A phenylalanine at the end of a helix marks this site on TsaE, a tRNA threonylcarbamoyladenosine biosynthesis protein from the Bacteroidota/Chlorobiota group. The binder is an antibody Fv. Every structure and binding effect described here is computed, not measured.

Target sequence: MKIKIDSLDNIHAAAKQFVDNMGTSKVFAFYGKMGAGKTTFIKAICEVFGVDDVITSPTFAIVNEYTAASGTPIYHFDFYRIKKIEEVYDMGYEDYFYSNNLCFLEWPELIENLLPGDAVRVTIREEEDGTRTVETV

Starting design: VH: EVQLVQSGAEVKKPGSSVKVSCKASGYSFRRSVFSWVRQAPGQGLEWMGVITIISGYTNYAQKFQGRVTITADESTSTAYMELSSLRSEDTAVYYCARRIRIRGRYIDYWGQGTLVTVSS VL: NFMLTQPHSVSESPGKTVTISCTRSSGSISSKQVQWYQQRPGSAPTTVIYEGTYRPSGVPDRFSGSIDSSSNSASLTISGLKTEDEADYYCQSYEDYLFVAVFGGGTKLTVL

Computed backbone of the complex, before any changes:
Amino acid sequence: MKIKIDSLDNIHAAAKQFVDNMGTSKVFAFYGKMGAGKTTFIKAICEVFGVDDVITSPTFAIVNEYTAASGTPIYHFDFYRIKKIEEVYDMGYEDYFYSNNLCFLEWPELIENLLPGDAVRVTIREEEDGTRTVETV
Amino acid sequence: EVQLVQSGAEVKKPGSSVKVSCKASGYSFRRSVFSWVRQAPGQGLEWMGVITIISGYTNYAQKFQGRVTITADESTSTAYMELSSLRSEDTAVYYCARRIRIRGRYIDYWGQGTLVTVSS
Amino acid sequence: NFMLTQPHSVSESPGKTVTISCTRSSGSISSKQVQWYQQRPGSAPTTVIYEGTYRPSGVPDRFSGSIDSSSNSASLTISGLKTEDEADYYCQSYEDYLFVAVFGGGTKLTVL
Repeated sequence: MKIKIDSLDNIHAAAKQFVDNMGTSKVFAFYGKMGAGKTTFIKAICEVFGVDDVITSPTFAIVNEYTAASGTPIYHFDFYRIKKIEEVYDMGYEDYFYSNNLCFLEWPELIENLLPGDAVRVTIREEEDGTRTVETV
Repeated sequence: EVQLVQSGAEVKKPGSSVKVSCKASGYSFRRSVFSWVRQAPGQGLEWMGVITIISGYTNYAQKFQGRVTITADESTSTAYMELSSLRSEDTAVYYCARRIRIRGRYIDYWGQGTLVTVSS
Repeated sequence: NFMLTQPHSVSESPGKTVTISCTRSSGSISSKQVQWYQQRPGSAPTTVIYEGTYRPSGVPDRFSGSIDSSSNSASLTISGLKTEDEADYYCQSYEDYLFVAVFGGGTKLTVL
């Protein structure tokens, strides 16, 4: 899928489109430069599911758990500060990736080998006109 | 104090539309999820659809798809449900339910209900 | 795409205990997704249990909720029954993330 974000005013429309096209996939690995809008878009997706938590990147905690308004957990990861793969094993990542609950991953580059086979890779890039493009590979 | 006050009872003819309002107070309107649920005489509760206020996301039961529209007005803290092409089978009490998060947990509050009678 | 099955009616004497079951037909039942509503005759539903086991402020502690994963069911238990407990009781849950609410068929509680 390919989704254009023209401005922050339409970010929820883009998030709704993403949700409508997620299918049965649960693990989404987000790629993009710092400031490309990964956390902002993940926040918008969570807001579609009625999340009432404060949504920030879990850079130090590695994972935050949110609760959708349906009562179903959503897991938000930030692997930016991971230095060794052992840290990911120690946190018990398999309990999240194979939970059949939504997982949104920022900075997945260091853990590429740990992604489930059905994980969806999502890129967010800033275009020259300041708009964002969200695309799955 | 969380409160939901619905519009008054209505009598409608077949083929017309009805729009029921649900004015909410006592919590952030923007951070709420509203469902519409109806109950025909002597029957159980039937889910019609939902709106997530902050995102504007809506989802409707397949039975009502194409006839129901759920909207909200943040400036008046009011949710709306409109049902078109009314039939006698649509005679029911229509409830709004507001789902909010208190101390980390989601709880529902219900409006008082709006009786809609569809008759010739 | 699942059903919640409740008994159609239950009855018990004042002061006794009643348990109302709510069985989920497919997919695992989760306490975070289970609500119980009381509806007295002529009144709107009110929440008596949320997230499987929690009581709203003002609901007596004789109301309790539980989850039994082995039978894939939730239960509402009312001890010390009072005549004012005579009502219809509905369990409710959700289909995953999309807010499709599923209601049980309701249970009429008669206090004799």

That phenylalanine is F49. Target residues carry no prefix, while H: and L: mark the binder's heavy and light chains, each numbered sequentially. Each candidate is built on and compared with the reference, the best design so far.

The pair H:S55A and L:V100P changes a CDR-H2 serine lying against H12 and V48, and a CDR-L3 valine with no lasting target contact. Statement: these mutations would impair recognition of the target. True?

Result: Not true; predicted recognition improves, and this candidate becomes the reference. Alanine keeps the serine's partners and may suit nonpolar V48 better. Proline makes no stable contact but could stiffen its loop, so either mutation may be responsible.

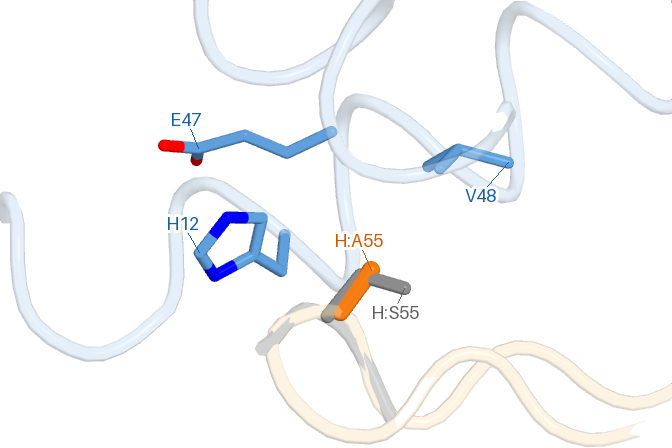
H:S55A, with the old side chain gray, the new one orange, and target residues H12, E47 and V48 blue. Throughout, dashed lines are the polar contacts of just the one model drawn; the description keeps to bonds found in a majority of the models.

H:I54 rests against E47, and L:Y94 against S70. If the variant with H:I54N and L:Y94F were made, would it lose grip on the target?

Result: No, its modelled grip stays about the same, and the reference stands. Asparagine hydrogen-bonds to E47, and phenylalanine still meets S70. Hydrogen bonds lost elsewhere may offset the new one.

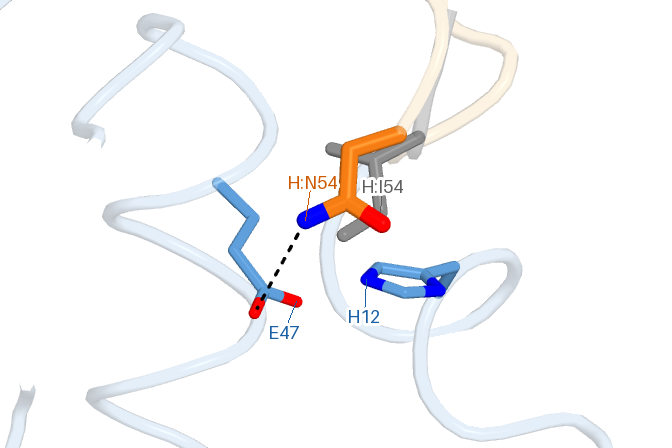
H:I54N beside H12 and E47.

L:Y97 nestles among F49, A68, T72, P73, I74 and L102, hydrogen-bonding to the P73 and L102 backbone, while L:F99 touches A69. Suppose L:Y97F and L:F99T were present. Would this become a poorer binder?

Result: Yes, it is predicted to be poorer. Phenylalanine keeps much of the packing but, lacking the hydroxyl, loses the tyrosine's hydrogen bonds. Threonine finds no consistent partner. Either loss could matter.

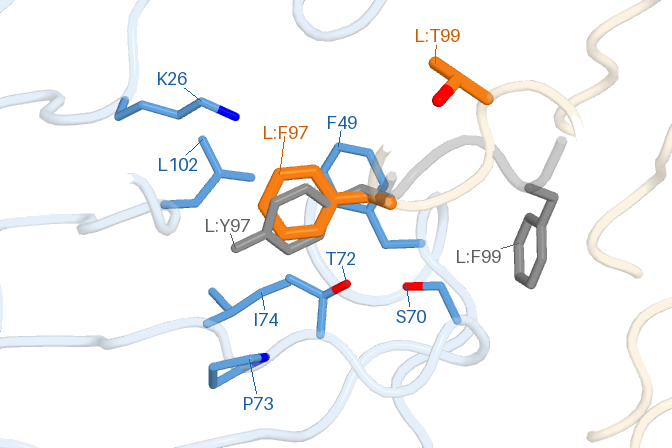
L:Y97F and L:F99T near F49, S70, P73 and L102.

H:A55 sits against the helical residues H12 and V48. How is the thermodynamic favourability of binding affected by H:A55Y?

Result: Computed favourability drops sharply. Tyrosine adds contacts with K16, A44 and E47, including hydrogen bonds, while L:D96 loses its bond to S70. Contacts alone do not explain so large a drop; the ring may crowd a space suited to something small.

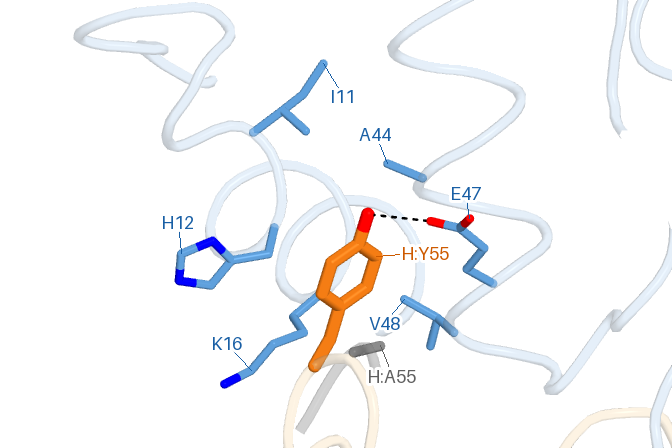
H:A55Y among H12, K16, A44, E47 and V48.

H:Y57 leans on K16 and V48. In CDR-H3, H:Y106 lies along T67 to A69 and hydrogen-bonds to the G50, D52 and T67 backbone. Statement: H:Y57R with H:Y106A would impair recognition. True?

Result: True, predicted recognition is severely impaired. No reliable bound arrangement emerges, so new contacts are unknown. Alanine cannot replace a tyrosine's ring and hydroxyl, and arginine may be repelled by K16.

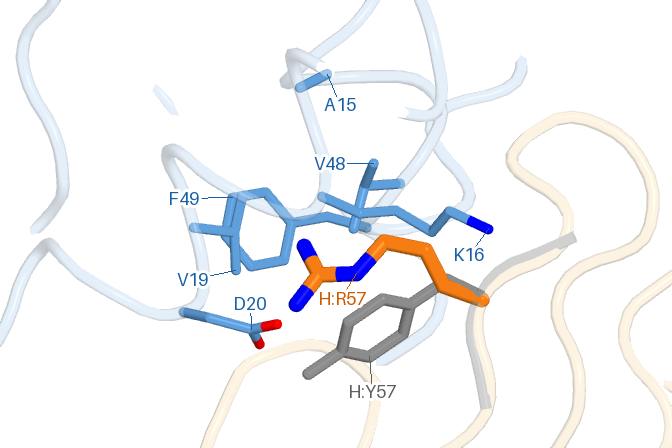
H:Y57R, overlaid on the reference pose, near K16, V19 and V48.

L:Y94, in CDR-L3, contacts S70. If the L:Y94H variant were made, would it lose grip?

Result: No, its expected grip is about the same, and the reference is kept. Histidine also lies against S70. Together with the earlier phenylalanine, this suggests that various flat rings serve here.

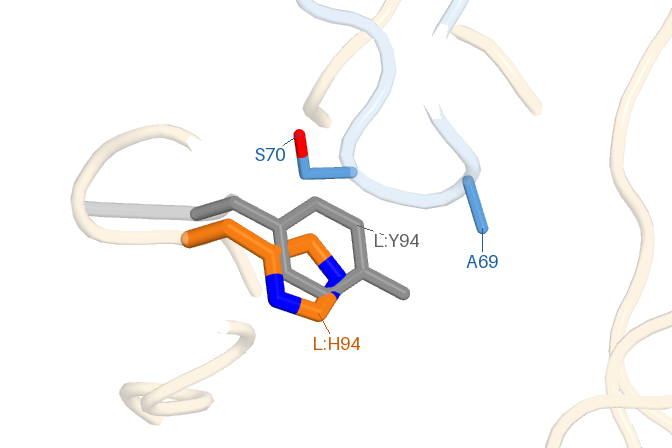
L:Y94H beside A69 and S70.

H:R99 touches A69 and hydrogen-bonds to its backbone, while H:Y57 covers K16 and V48. Suppose H:Y57R and H:R99W were present. Would the binder be poorer?

Result: Yes, far poorer by prediction, with no dependable placement on the target. Both candidates carrying H:Y57R fare this way, which casts suspicion on it, although each also changes a CDR-H3 contact residue.

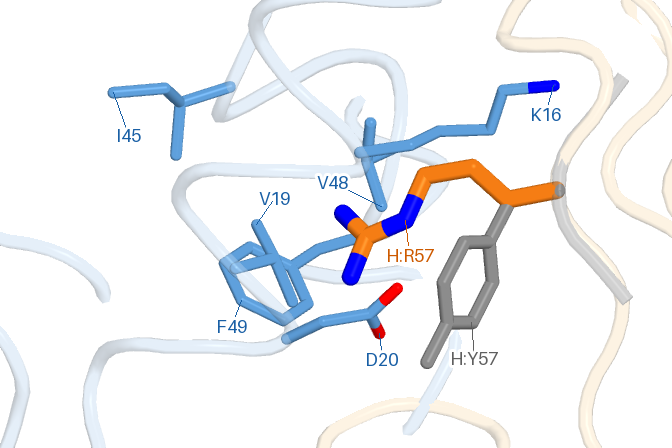
H:Y57R, superimposed on the reference pose, with K16, D20, V48 and F49.

H:R31, in CDR-H1, forms a salt bridge with D52, and L:Y97 bonds to the P73 and L102 backbone. How do H:R31Y and L:Y97F affect the favourability of binding?

Result: It goes down in the model. The new tyrosine touches D52 but cannot pair with its charge, and the phenylalanine contacts only K26 and L102. Lost polar interactions at either position may be the cause.

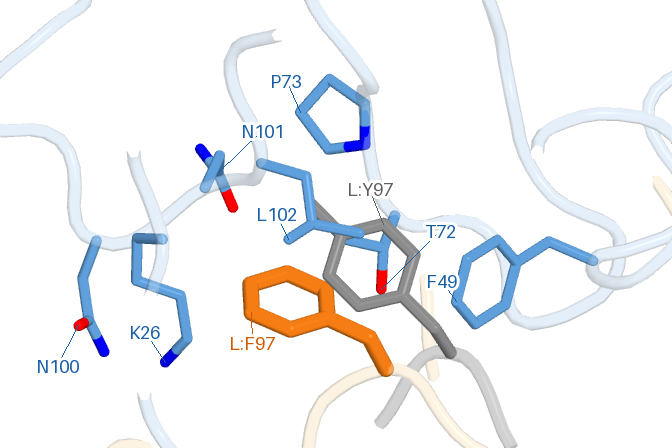
L:Y97F with K26, F49, P73 and L102.

H:T52 hydrogen-bonds to the V48 backbone, and nearby H:A55 meets H12 and V48. Statement: H:T52F with H:A55K would impair recognition. True?

Result: True, computed recognition suffers greatly, and the complex cannot be modelled with confidence. Both mutations enlarge small CDR-H2 residues, plausibly holding the loop away from the helices.

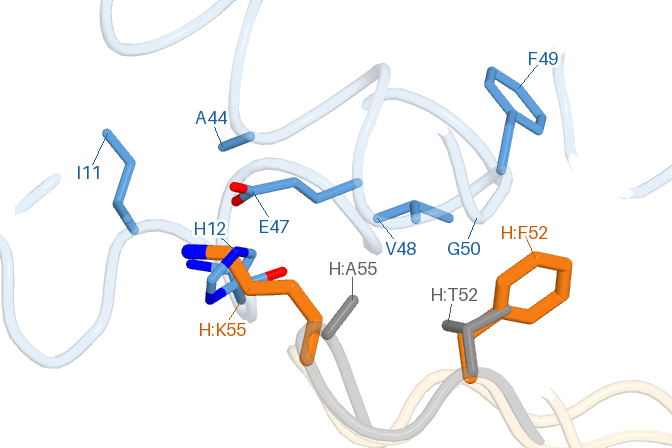
H:T52F and H:A55K, placed on the reference pose, near H12, E47 and V48.

H:T52L alone replaces the threonine that bonds to the V48 backbone. If this variant were made, would it lose grip?

Result: Yes, its predicted grip loosens greatly. Leucine only grazes E47 to G50, and H:Y106 loses its bonds to D52 and T67. This single mutation suggests that threonine's hydroxyl, its small size, or both help seat the heavy chain.

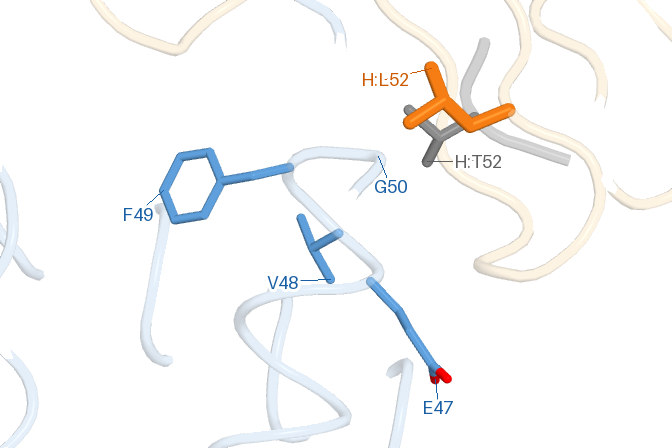
H:T52L beside E47, V48, F49 and G50.

In the reference, L:F99 rests on A69. Suppose L:F99M were present. Would this become a poorer binder?

Result: No, a better one is predicted, and it becomes the reference. Methionine reaches F49 and S70 as well as A69. Its flexible chain probably fits between them better than a rigid ring, even though L:Q33 and L:D96 lose hydrogen bonds to S70.

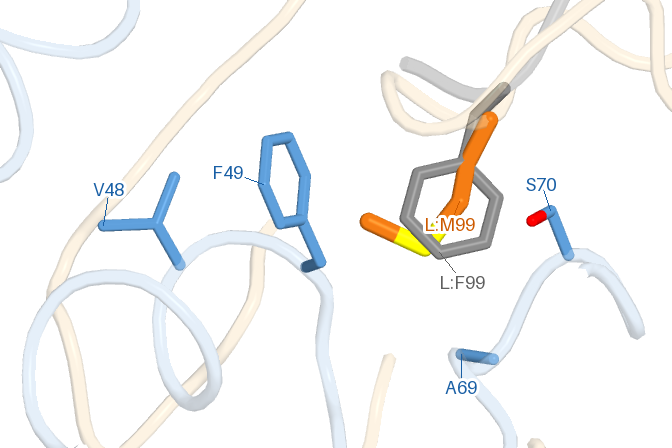
L:F99M among F49, A69 and S70.

L:D96 now only brushes S70, and L:L98 lies against F49. How is the favourability of binding affected by L:D96S and L:L98I?

Result: It is essentially unaffected in the model, so neither mutation is kept. Serine skims S70 and isoleucine retains F49, so the interface apparently changes little.

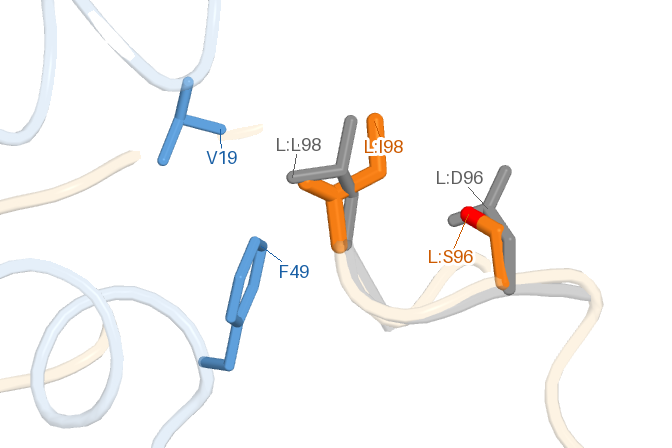
L:D96S and L:L98I with V19 and F49.

H:Y106 bonds to the backbone of G50, D52 and T67, and L:Y97 to that of P73 and L102. Statement: H:Y106W with L:Y97F would impair recognition. True?

Result: True, recognition is predicted to suffer. Those bonds disappear, although tryptophan forms one to the A68 backbone and both rings still touch the target. Every candidate with L:Y97F falls behind, which points to the hydroxyl, but none tests it alone.

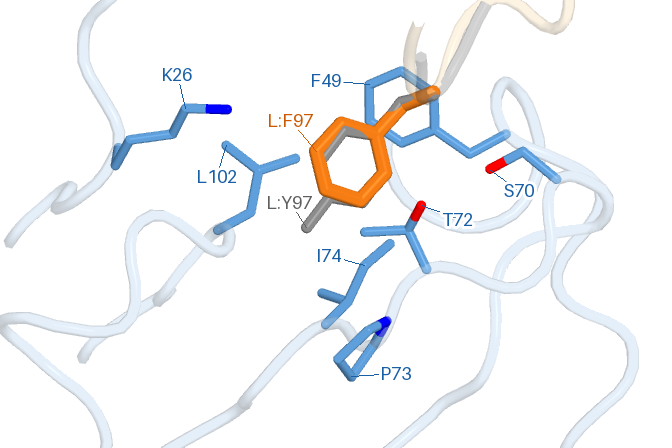
L:Y97F near F49, T72, P73 and L102.

L:D96N and L:L98R replace the aspartate grazing S70 and the leucine against F49. If this variant were made, would it lose grip?

Result: No, its modelled grip tightens, making it the reference. Arginine hydrogen-bonds to the V19 and G23 backbone, while asparagine only brushes S70 and T72. Carbonyls near a helix end suit arginine, a plausible source of the gain, but removing the aspartate's charge may also help.

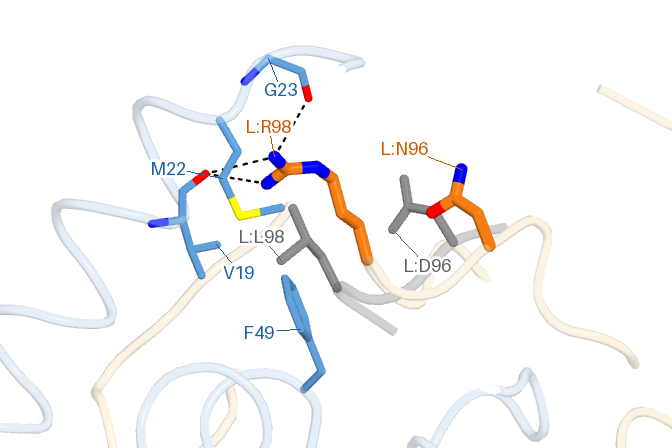
L:D96N and L:L98R with V19, M22, G23 and F49.

H:Y27 has only glancing contact with D52, as does H:G56 with K16. Suppose H:Y27R and H:G56W were present. Would the binder be poorer?

Result: No, it is expected to be about as good, and the reference stays. Arginine has no persistent partner and tryptophan hardly reaches K16, suggesting that both positions are peripheral.

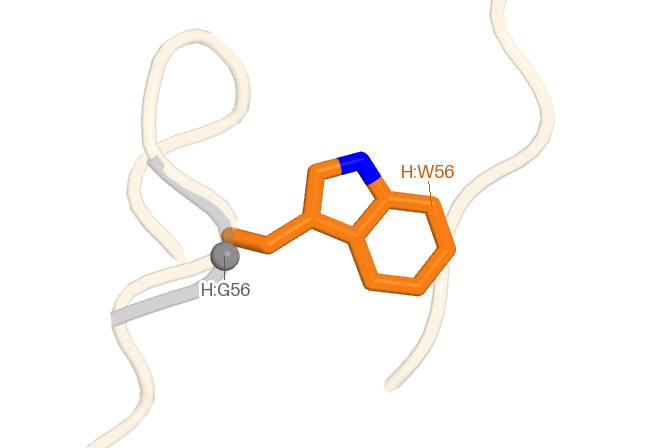
H:G56W, with no target residue close enough to draw.

The best design overall carries H:S55A, L:D96N, L:L98R, L:F99M and L:V100P. It is predicted to bind far better than the start, through a confidently modelled interface.

Final design: VH: EVQLVQSGAEVKKPGSSVKVSCKASGYSFRRSVFSWVRQAPGQGLEWMGVITIIAGYTNYAQKFQGRVTITADESTSTAYMELSSLRSEDTAVYYCARRIRIRGRYIDYWGQGTLVTVSS VL: NFMLTQPHSVSESPGKTVTISCTRSSGSISSKQVQWYQQRPGSAPTTVIYEGTYRPSGVPDRFSGSIDSSSNSASLTISGLKTEDEADYYCQSYENYRMPAVFGGGTKLTVL

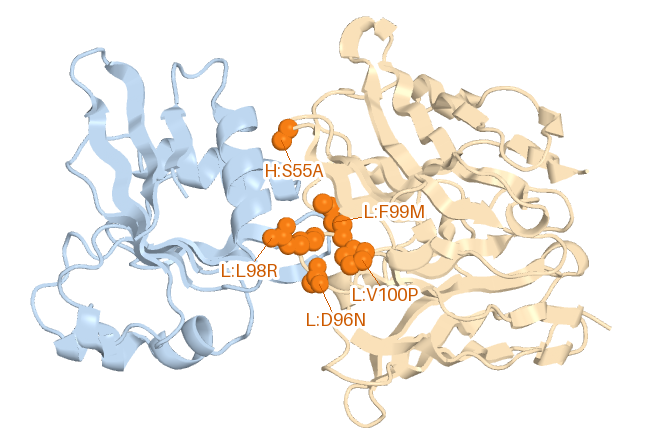
The whole final complex, with the target pale blue, the binder pale orange, and side chains that differ from the start as orange spheres.

The predictions favour a binder that surrounds V48 and F49 and hydrogen-bonds to exposed target backbone. In the heavy chain, that means a small hydroxyl-bearing residue at H:T52, a small one at H:A55, and tyrosines at H:Y57 and H:Y106. H:R99 holds the A69 backbone, while H:R31 and H:R101 offer positive charge to D52 and D53.

In the light chain, they favour flexible, nonpolar L:M99 against F49 and, alongside L:N96, a long hydrogen-bond donor at L:R98. L:Y97 appears worth keeping, although the final model no longer shows its backbone bonds. L:Y94 accepts other rings, and H:Y27, H:I54 and H:G56 seem tolerant.

The clearest thing to avoid is added bulk at H:T52 or H:A55. Paired mutations also argue, less directly, against replacing H:Y57, H:Y106, L:Y97, H:R31 or H:R99. Extra contacts alone do not ensure better predicted binding.